Designing a minibinder for a mannose-6-phosphate isomerase domain protein

The target is a bacterial mannose-6-phosphate isomerase type II C-terminal domain-containing protein.

Target sequence: MSNRRLARGPLSKVDKPWGSEELLASTDRYALKLIRVQKGSRPSLQFHRRKSESLVLLSGKLRVEMGESRDALAADEILPGECLDVPRGRVHRVSAIENSVIIEVSTPELDDVVRIEDDYGRTEK

Starting binder sequence: MDELYELLFEFLSALYNGEGGFREGLQPIYDYFEKNGFTDESIEEFFESFKEVHEEFEEERKKR

Modelled complex:
Amino acid sequence: MSNRRLARGPLSKVDKPWGSEELLASTDRYALKLIRVQKGSRPSLQFHRRKSESLVLLSGKLRVEMGESRDALAADEILPGECLDVPRGRVHRVSAIENSVIIEVSTPELDDVVRIEDDYGRTEK
Amino acid sequence: MDELYELLFEFLSALYNGEGGFREGLQPIYDYFEKNGFTDESIEEFFESFKEVHEEFEEERKKR
């Protein structure tokens, strides 16, 4: 078969200081992302007001800090094939122990993030 | 027919209908990559198949 179907691209891609996010689908029921996180970096400590999400680690190794507040965080590690559920309002930070690739499925509130701590100088919005 | 296509169609159907939660749908996607390897080729194939299945699923949903 010919290469006529070579066009490839997510709905959007956003480069971040810690890696990237590619939005693969966004509907009124869910959103799906491919997320890459660089080794040794960590995204912000954050929570979501309405959005809930689940992710699976495809490759790499993650450290997860999660809890009810910045002062009540528990830490764990996530290996390939393991999933993390993040309910609404749960404070969390996901860091890459190794370069990591994640598939994330969430409810559709894509701009719903409240940042508490950000190593990259971004302010709470 | 196409194993990846059927996998993705079932995944999107479960997400749309709220069946089994997000976690249950994610495990088969990991199994696909474990079997086929995590390479530029397998990622491209997944993305292209997902796009086709997503478009078909949306088209069928709109007929209601």
């Amino acid at each position: 078969m010919s290469n006529r179907r070579l066009a490839r691209g997510p709905l959007s891609k956003v480069d971040k200081p810690w890696g990237s996010e590619e939005l693969l689908a966004s509907t009124d029921r869910y959103a799906l992302k491919l997320i890459r996180v660089q080794k040794g970096s960590r995204p912000s400590l954050q929570f979501h007001r309405r959005k809930s999400e689940s992710l699976v680690l495809l490759s790499g190794k993650l450290r997860v800090e999660m809890g009810e507040s910045r002062d009540a965080l528990a830490a764990d590690e996530i290996l390939p094939g393991e999933c993390l559920d993040v309910p609404r309002g749960r404070v969390h930070r996901v860091s890459a122990i190794e370069n990591s690739v994640i598939i994330e499925v969430s409810t559709p509130e894509l701009d719903d993030v409240v940042r508490i701590e950000d190593d990259y100088g971004r302010t709470e919005k | 027919m196409d194993e990846l296509y059927e996998l993705l169609f079932e995944f999107l159907s479960a997400l749309y209908n709220g069946e089994g939660g997000f976690r249950e749908g994610l495990q088969p996607i990991y199994d696909y990559f474990e079997k086929n390897g995590f390479t530029d080729e397998s990622i491209e194939e997944f993305f292209e198949s997902f796009k086709e299945v997503h478009e078909e699923f949306e088209e069928e949903r709109k007929k209601r």

All complexes described here are models, and all binding outcomes are predicted from them rather than measured.

What follows from replacing F with V at position 38, in a binder loop? Predicted affinity rises, and this mutant becomes the parent sequence. Valine meets the same target residues as the ring did: L58, S59 and V101. Binder I43 also gains contact with target L34, so the smaller side chain may let its neighbours settle closer.

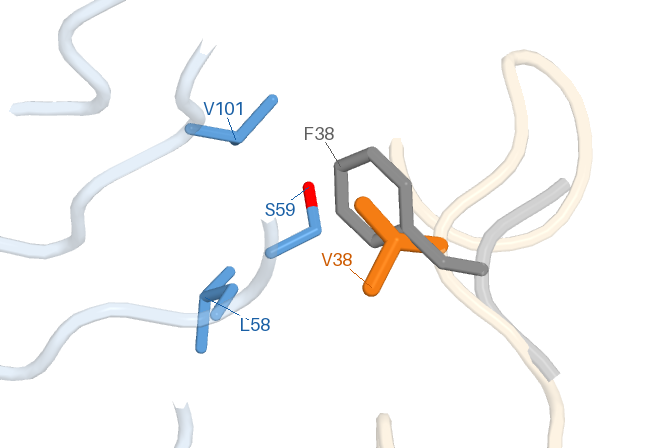
F to V at position 38 beside target L58, S59 and V101, with the old side chain gray, the new one orange and target residues blue. In every panel, a dashed line is a polar contact in that particular model; the text counts only contacts that most of the models share.

How does the binder fare with Y to N at position 16, V to Y at 38 and H to I at 54? It scores below the parent sequence, which is retained. Binder N16 keeps a backbone hydrogen bond to target R29 but loses the ring's packing. Binder Y38 leaves target S59 and V101 for P80 and G81, while binder I54 trades a hydrogen bond to target Y30 for contact with L24 and A25. The whole binder shifts, and no single replacement can be blamed.

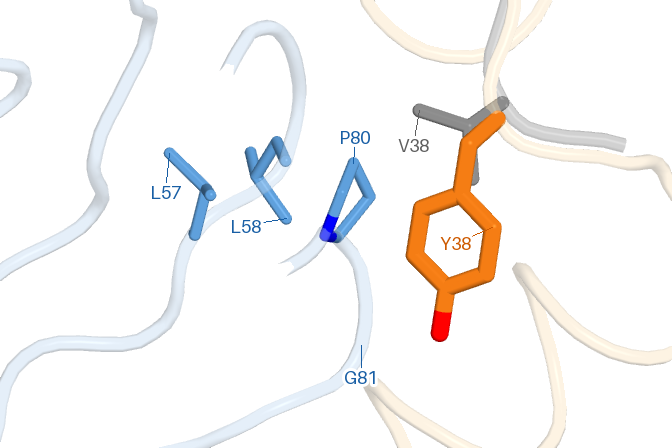
V to Y at position 38 near target L58, P80 and G81, with the old binder laid onto the new pose.

What does L to V at position 26, in the binder's second helix, do? Computed binding goes down, so leucine stays. It lies across target S54, L55, V56 and V105, whereas valine reaches only V56 and V105. This strand surface probably needs the longer side chain.

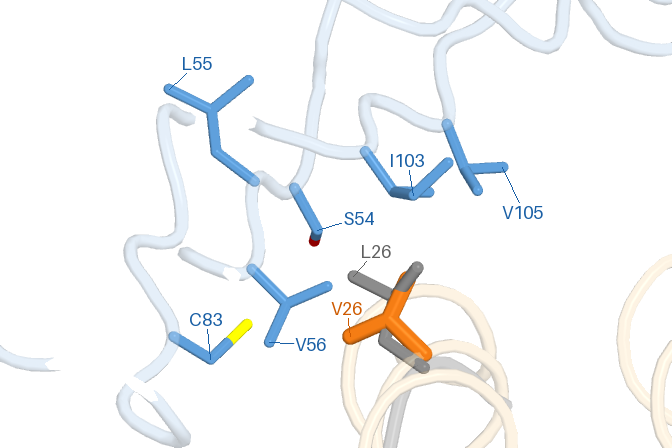
L to V at position 26, facing target S54, L55, V56 and V105.

Does E to V at position 48, in the third helix, matter? Predicted affinity is about the same, and the replacement is dropped. Glutamate only grazes target R8, and valine rests against target R4 and A7 to no evident benefit.

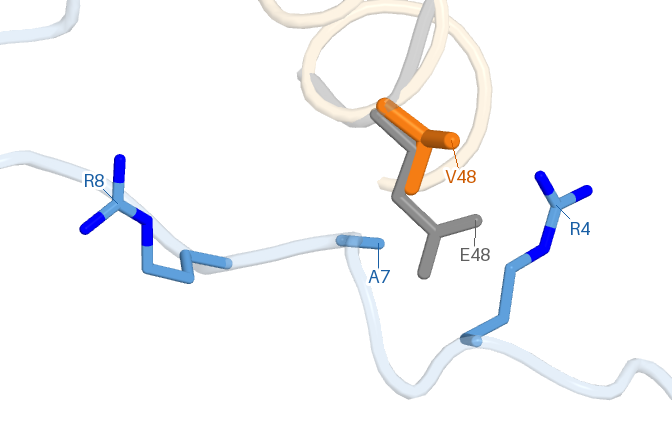
E to V at position 48 with target R4, A7 and R8.

What about Y to H at position 30, F to D at 47 and E to D at 48? The modelled interaction gets weaker, and none is kept. Binder H30 hydrogen bonds to the target's G81 backbone but loses V56 and P80. Binder F47 had covered target G9, P10, E22, L24 and L34; aspartate gives up that packing and brings a negative charge near E22. These costs plausibly outweigh a new salt bridge from binder D48 to target R8.

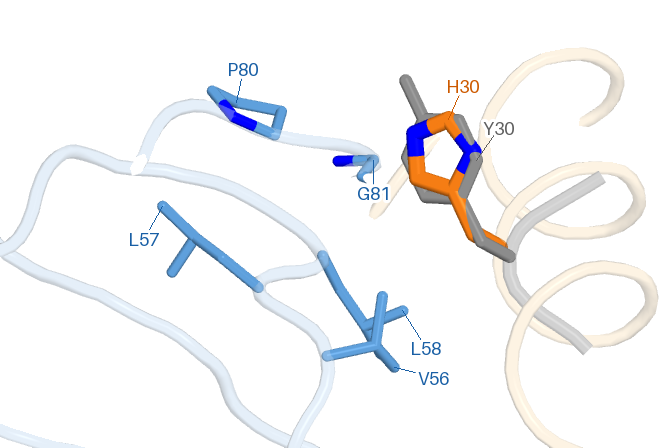
Y to H at position 30 beside target V56, L58, P80 and G81.

How do D to S at position 2 and F to T at 47 compare? The mutant scores about level with the parent sequence, which stands. Binder position 2 has no lasting contact either way. Threonine retains only target L24 from the ring's patch, but new contacts elsewhere, including binder L26 with target I103, may compensate.

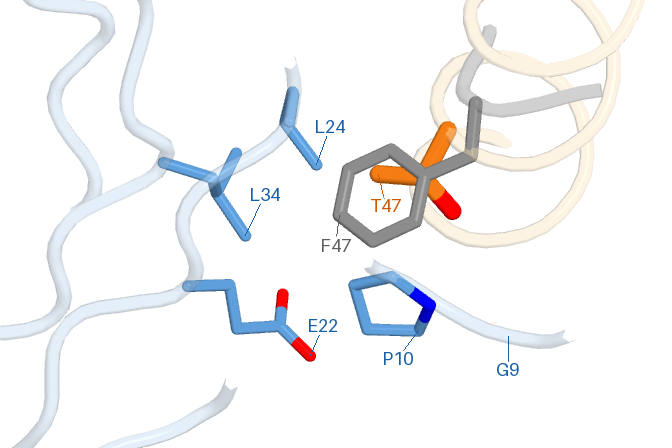
F to T at position 47 among target G9, P10, E22, L24 and L34.

What is the effect of K to Q at position 51, in the third helix? Computed binding hardly moves, so the parent sequence is unchanged. Lysine hydrogen bonds to the target backbone at A7 and G9, while glutamine just brushes G9. Those bonds seem to bring little net gain, perhaps because water competes for them.

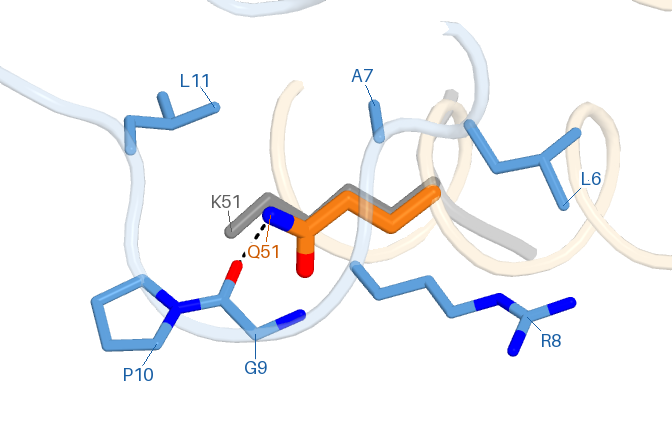
K to Q at position 51 next to target A7, R8 and G9.

And F to Y at position 22, in the second helix? Predicted affinity stays much the same, and phenylalanine remains. Its ring lies against target E53, S54 and V105 through T107, whereas tyrosine only skims S54 and V105. The contacts do not explain why this loss is tolerated.

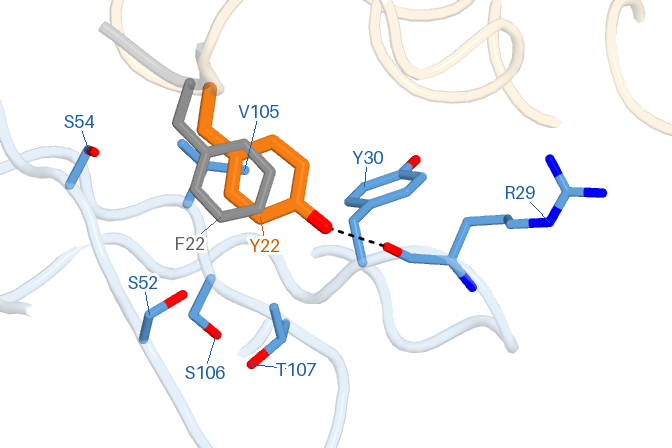
F to Y at position 22 near target S54, V105, S106 and T107.

What comes of F to Y at position 50, in the third helix? The modelled interaction is about as strong as before, and the mutant is set aside. Both rings contact target A25 and L32. Tyrosine adds a hydrogen bond to target Y30 as binder H54 loses its own, possibly an even exchange.

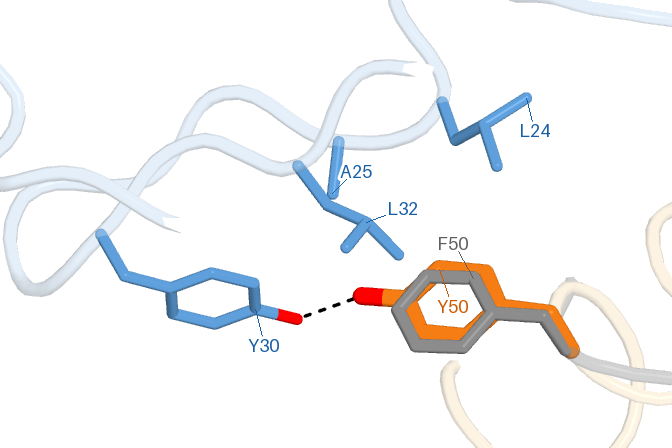
F to Y at position 50 with target A25, Y30 and L32.

What if F to I at position 47 accompanies K to Q at 51? Computed binding goes up, and both enter the parent sequence. Isoleucine keeps target G9, P10 and L24 while losing E22 and L34. Glutamine now lies against target R8 and hydrogen bonds to the L24 backbone. Since glutamine alone made no difference, the gain probably comes from isoleucine or the pairing, with the smaller residue perhaps giving glutamine access to the strand.

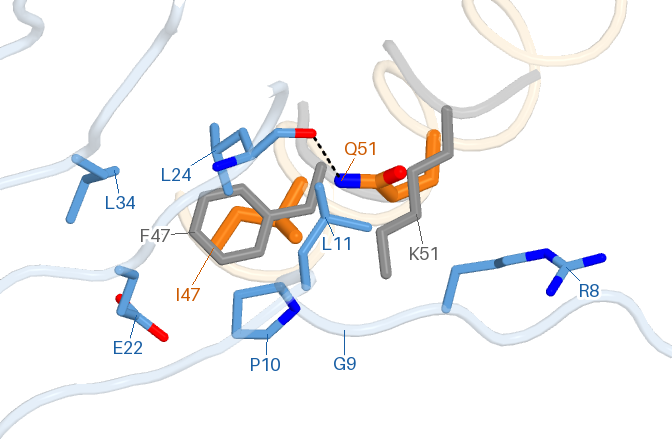
F to I at position 47 and K to Q at 51 beside target R8, G9, P10 and L24.

How does a mutant with R to Y at position 23, I to W at 29 and V to F at 38 perform? Predicted affinity falls sharply, and all are discarded. Binder Y23 still touches target C83 but cannot make arginine's salt bridge to D85. Binder W29 presses on target I103, which binder L26 loses. Binder F38 moves from target L58, S59 and V101 to P80 and G81. Lost charge pairing and crowding are both plausible causes.

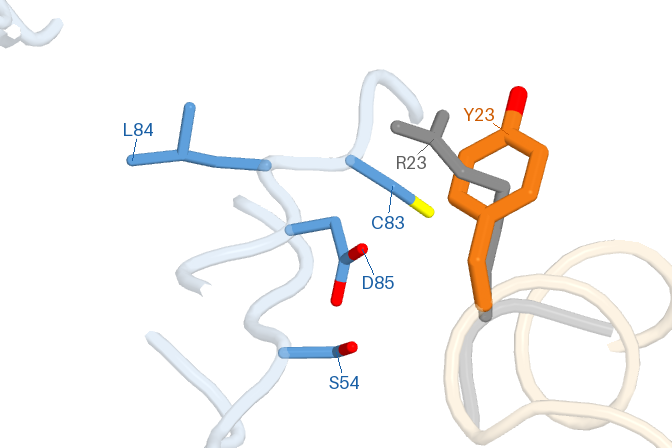
R to Y at position 23 near target C83 and D85.

Does Q to K at position 27, in the second helix, make a difference? Computed binding is essentially unchanged, and glutamine stays. It has only a glancing contact with target G81, and lysine finds no steady partner, so little appears to be at stake.

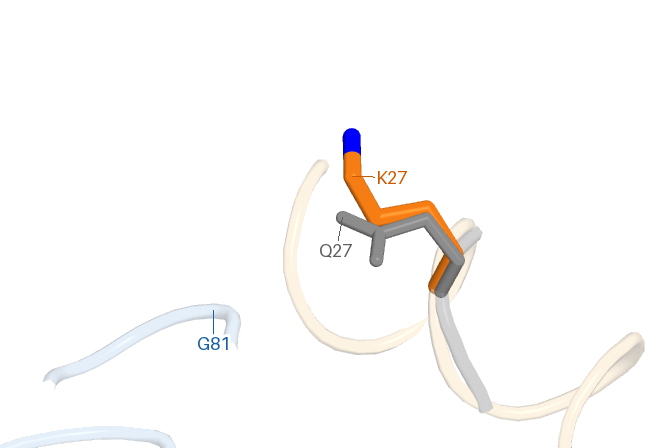
Q to K at position 27 with target G81.

What results from S to E at position 13, I to L at 43 and H to K at 54? The modelled interaction gets stronger, making this the parent sequence. Binder position 13 stays clear of the target. Binder L43 keeps target L34 and V101 but leaves R36, and binder K54 rests on target A25 instead of hydrogen bonding to Y30. Meanwhile the unchanged binder E19 gains a salt bridge to target R88, a hydrogen bond to S52 and contact with T107. That polar anchor may explain the gain, though it cannot be traced to one replacement.

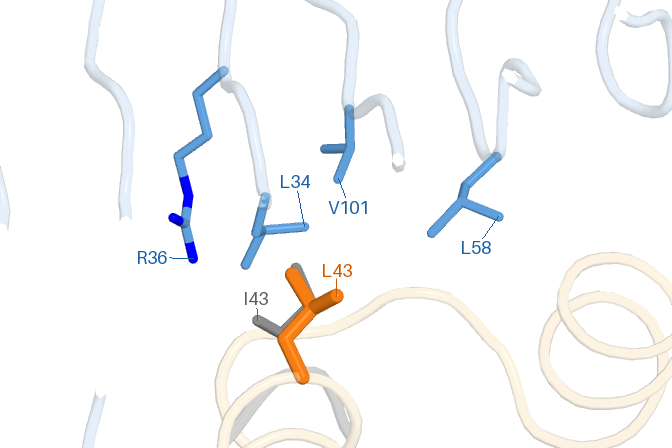
I to L at position 43 among target L34, R36 and V101.

Where do Q to K at position 27, S to T at 42 and V to A at 53 lead? Predicted affinity holds roughly steady, and none is adopted. Binder position 27 again loses its faint touch on target G81, while binder positions 42 and 53 have no stable target contact before or after.

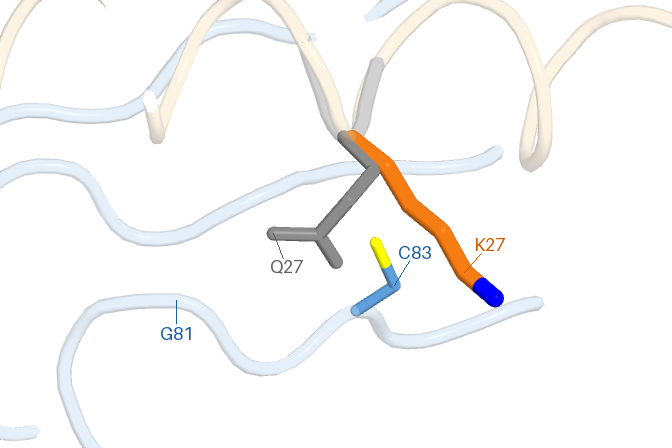
Q to K at position 27 near target G81 and C83.

What happens with L to F at position 15, in the first helix, and Y to F at 30? The mutant scores below the parent sequence and is dropped. Binder F15 adds target L32 to leucine's contacts with Y30 and V105. Binder F30 adds target V56 while keeping L58, P80 and G81. These gains do not explain the decline; extra bulk or the missing hydroxyl might.

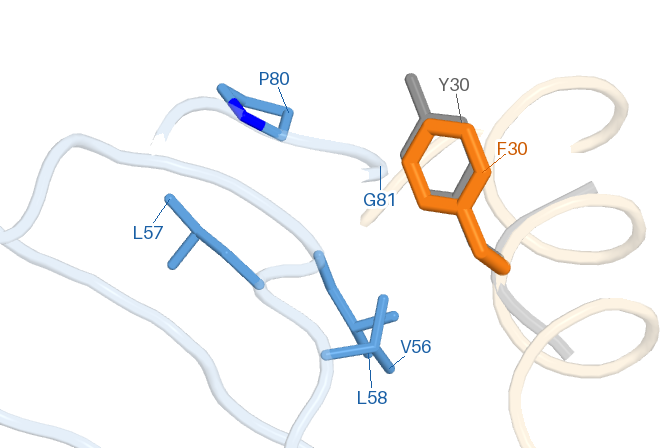
Y to F at position 30 facing target V56, L58, P80 and G81.

How does F to Y at position 22 behave alongside Q to K at 27? Computed binding is about equal, and neither is carried forward. Both rings contact target Y30 and V105 through T107, and tyrosine adds hydrogen bonds to the target backbone at R29 and S106. These may merely repay the cost of taking the hydroxyl out of water. Binder K27 again lacks a partner.

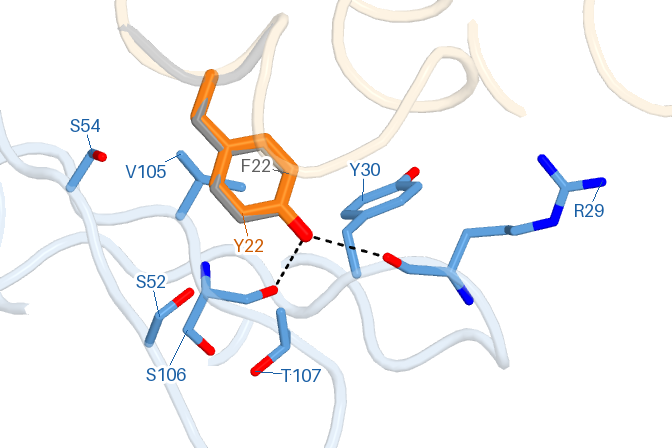
F to Y at position 22 beside target R29, Y30, V105, S106 and T107.

The best design combines S to E at position 13, F to V at 38, I to L at 43, F to I at 47, K to Q at 51 and H to K at 54. Its predicted affinity is far higher than the starting binder's, and its interface is modelled with confidence.

Final binder sequence: MDELYELLFEFLEALYNGEGGFREGLQPIYDYFEKNGVTDESLEEFIESFQEVKEEFEEERKKR

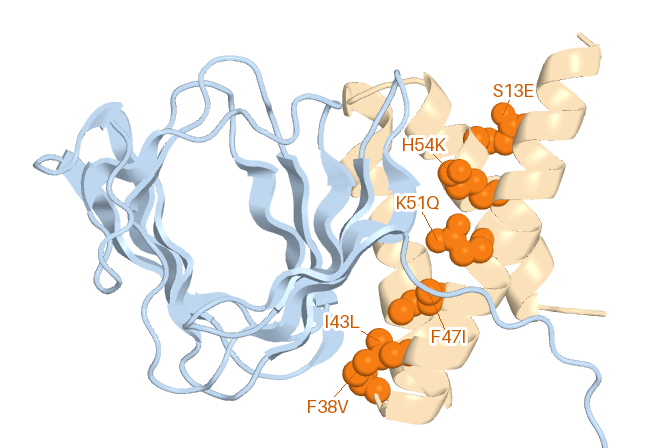
The final complex, with the target pale blue, the binder pale orange and side chains that differ from the start as orange spheres.

The predictions favor hydrophobic cover over the target's strands, sized to each site. Binder L26 spans target S54 to V56, I103 and V105, supported by binder F11, L15, F22, Y30, F33 and F50. Compact V38 suits the target patch at L58, S59 and V101, and the aliphatic binder residues L43 and I47 appear in favored combinations. Around this core, binder R23 pairs with target D85 and binder E19 with target R88, while binder Y16 meets target R29 and binder Q51 bonds to the target backbone.

The models disfavor shortening binder L26 or placing a ring at 38. Less certainly, because these came in combinations, they argue against losing binder Y16, R23 or Y30, putting an acid at 47, or adding bulk at 15 or 29. Extra hydroxyls at 22 and 50 bring no predicted gain.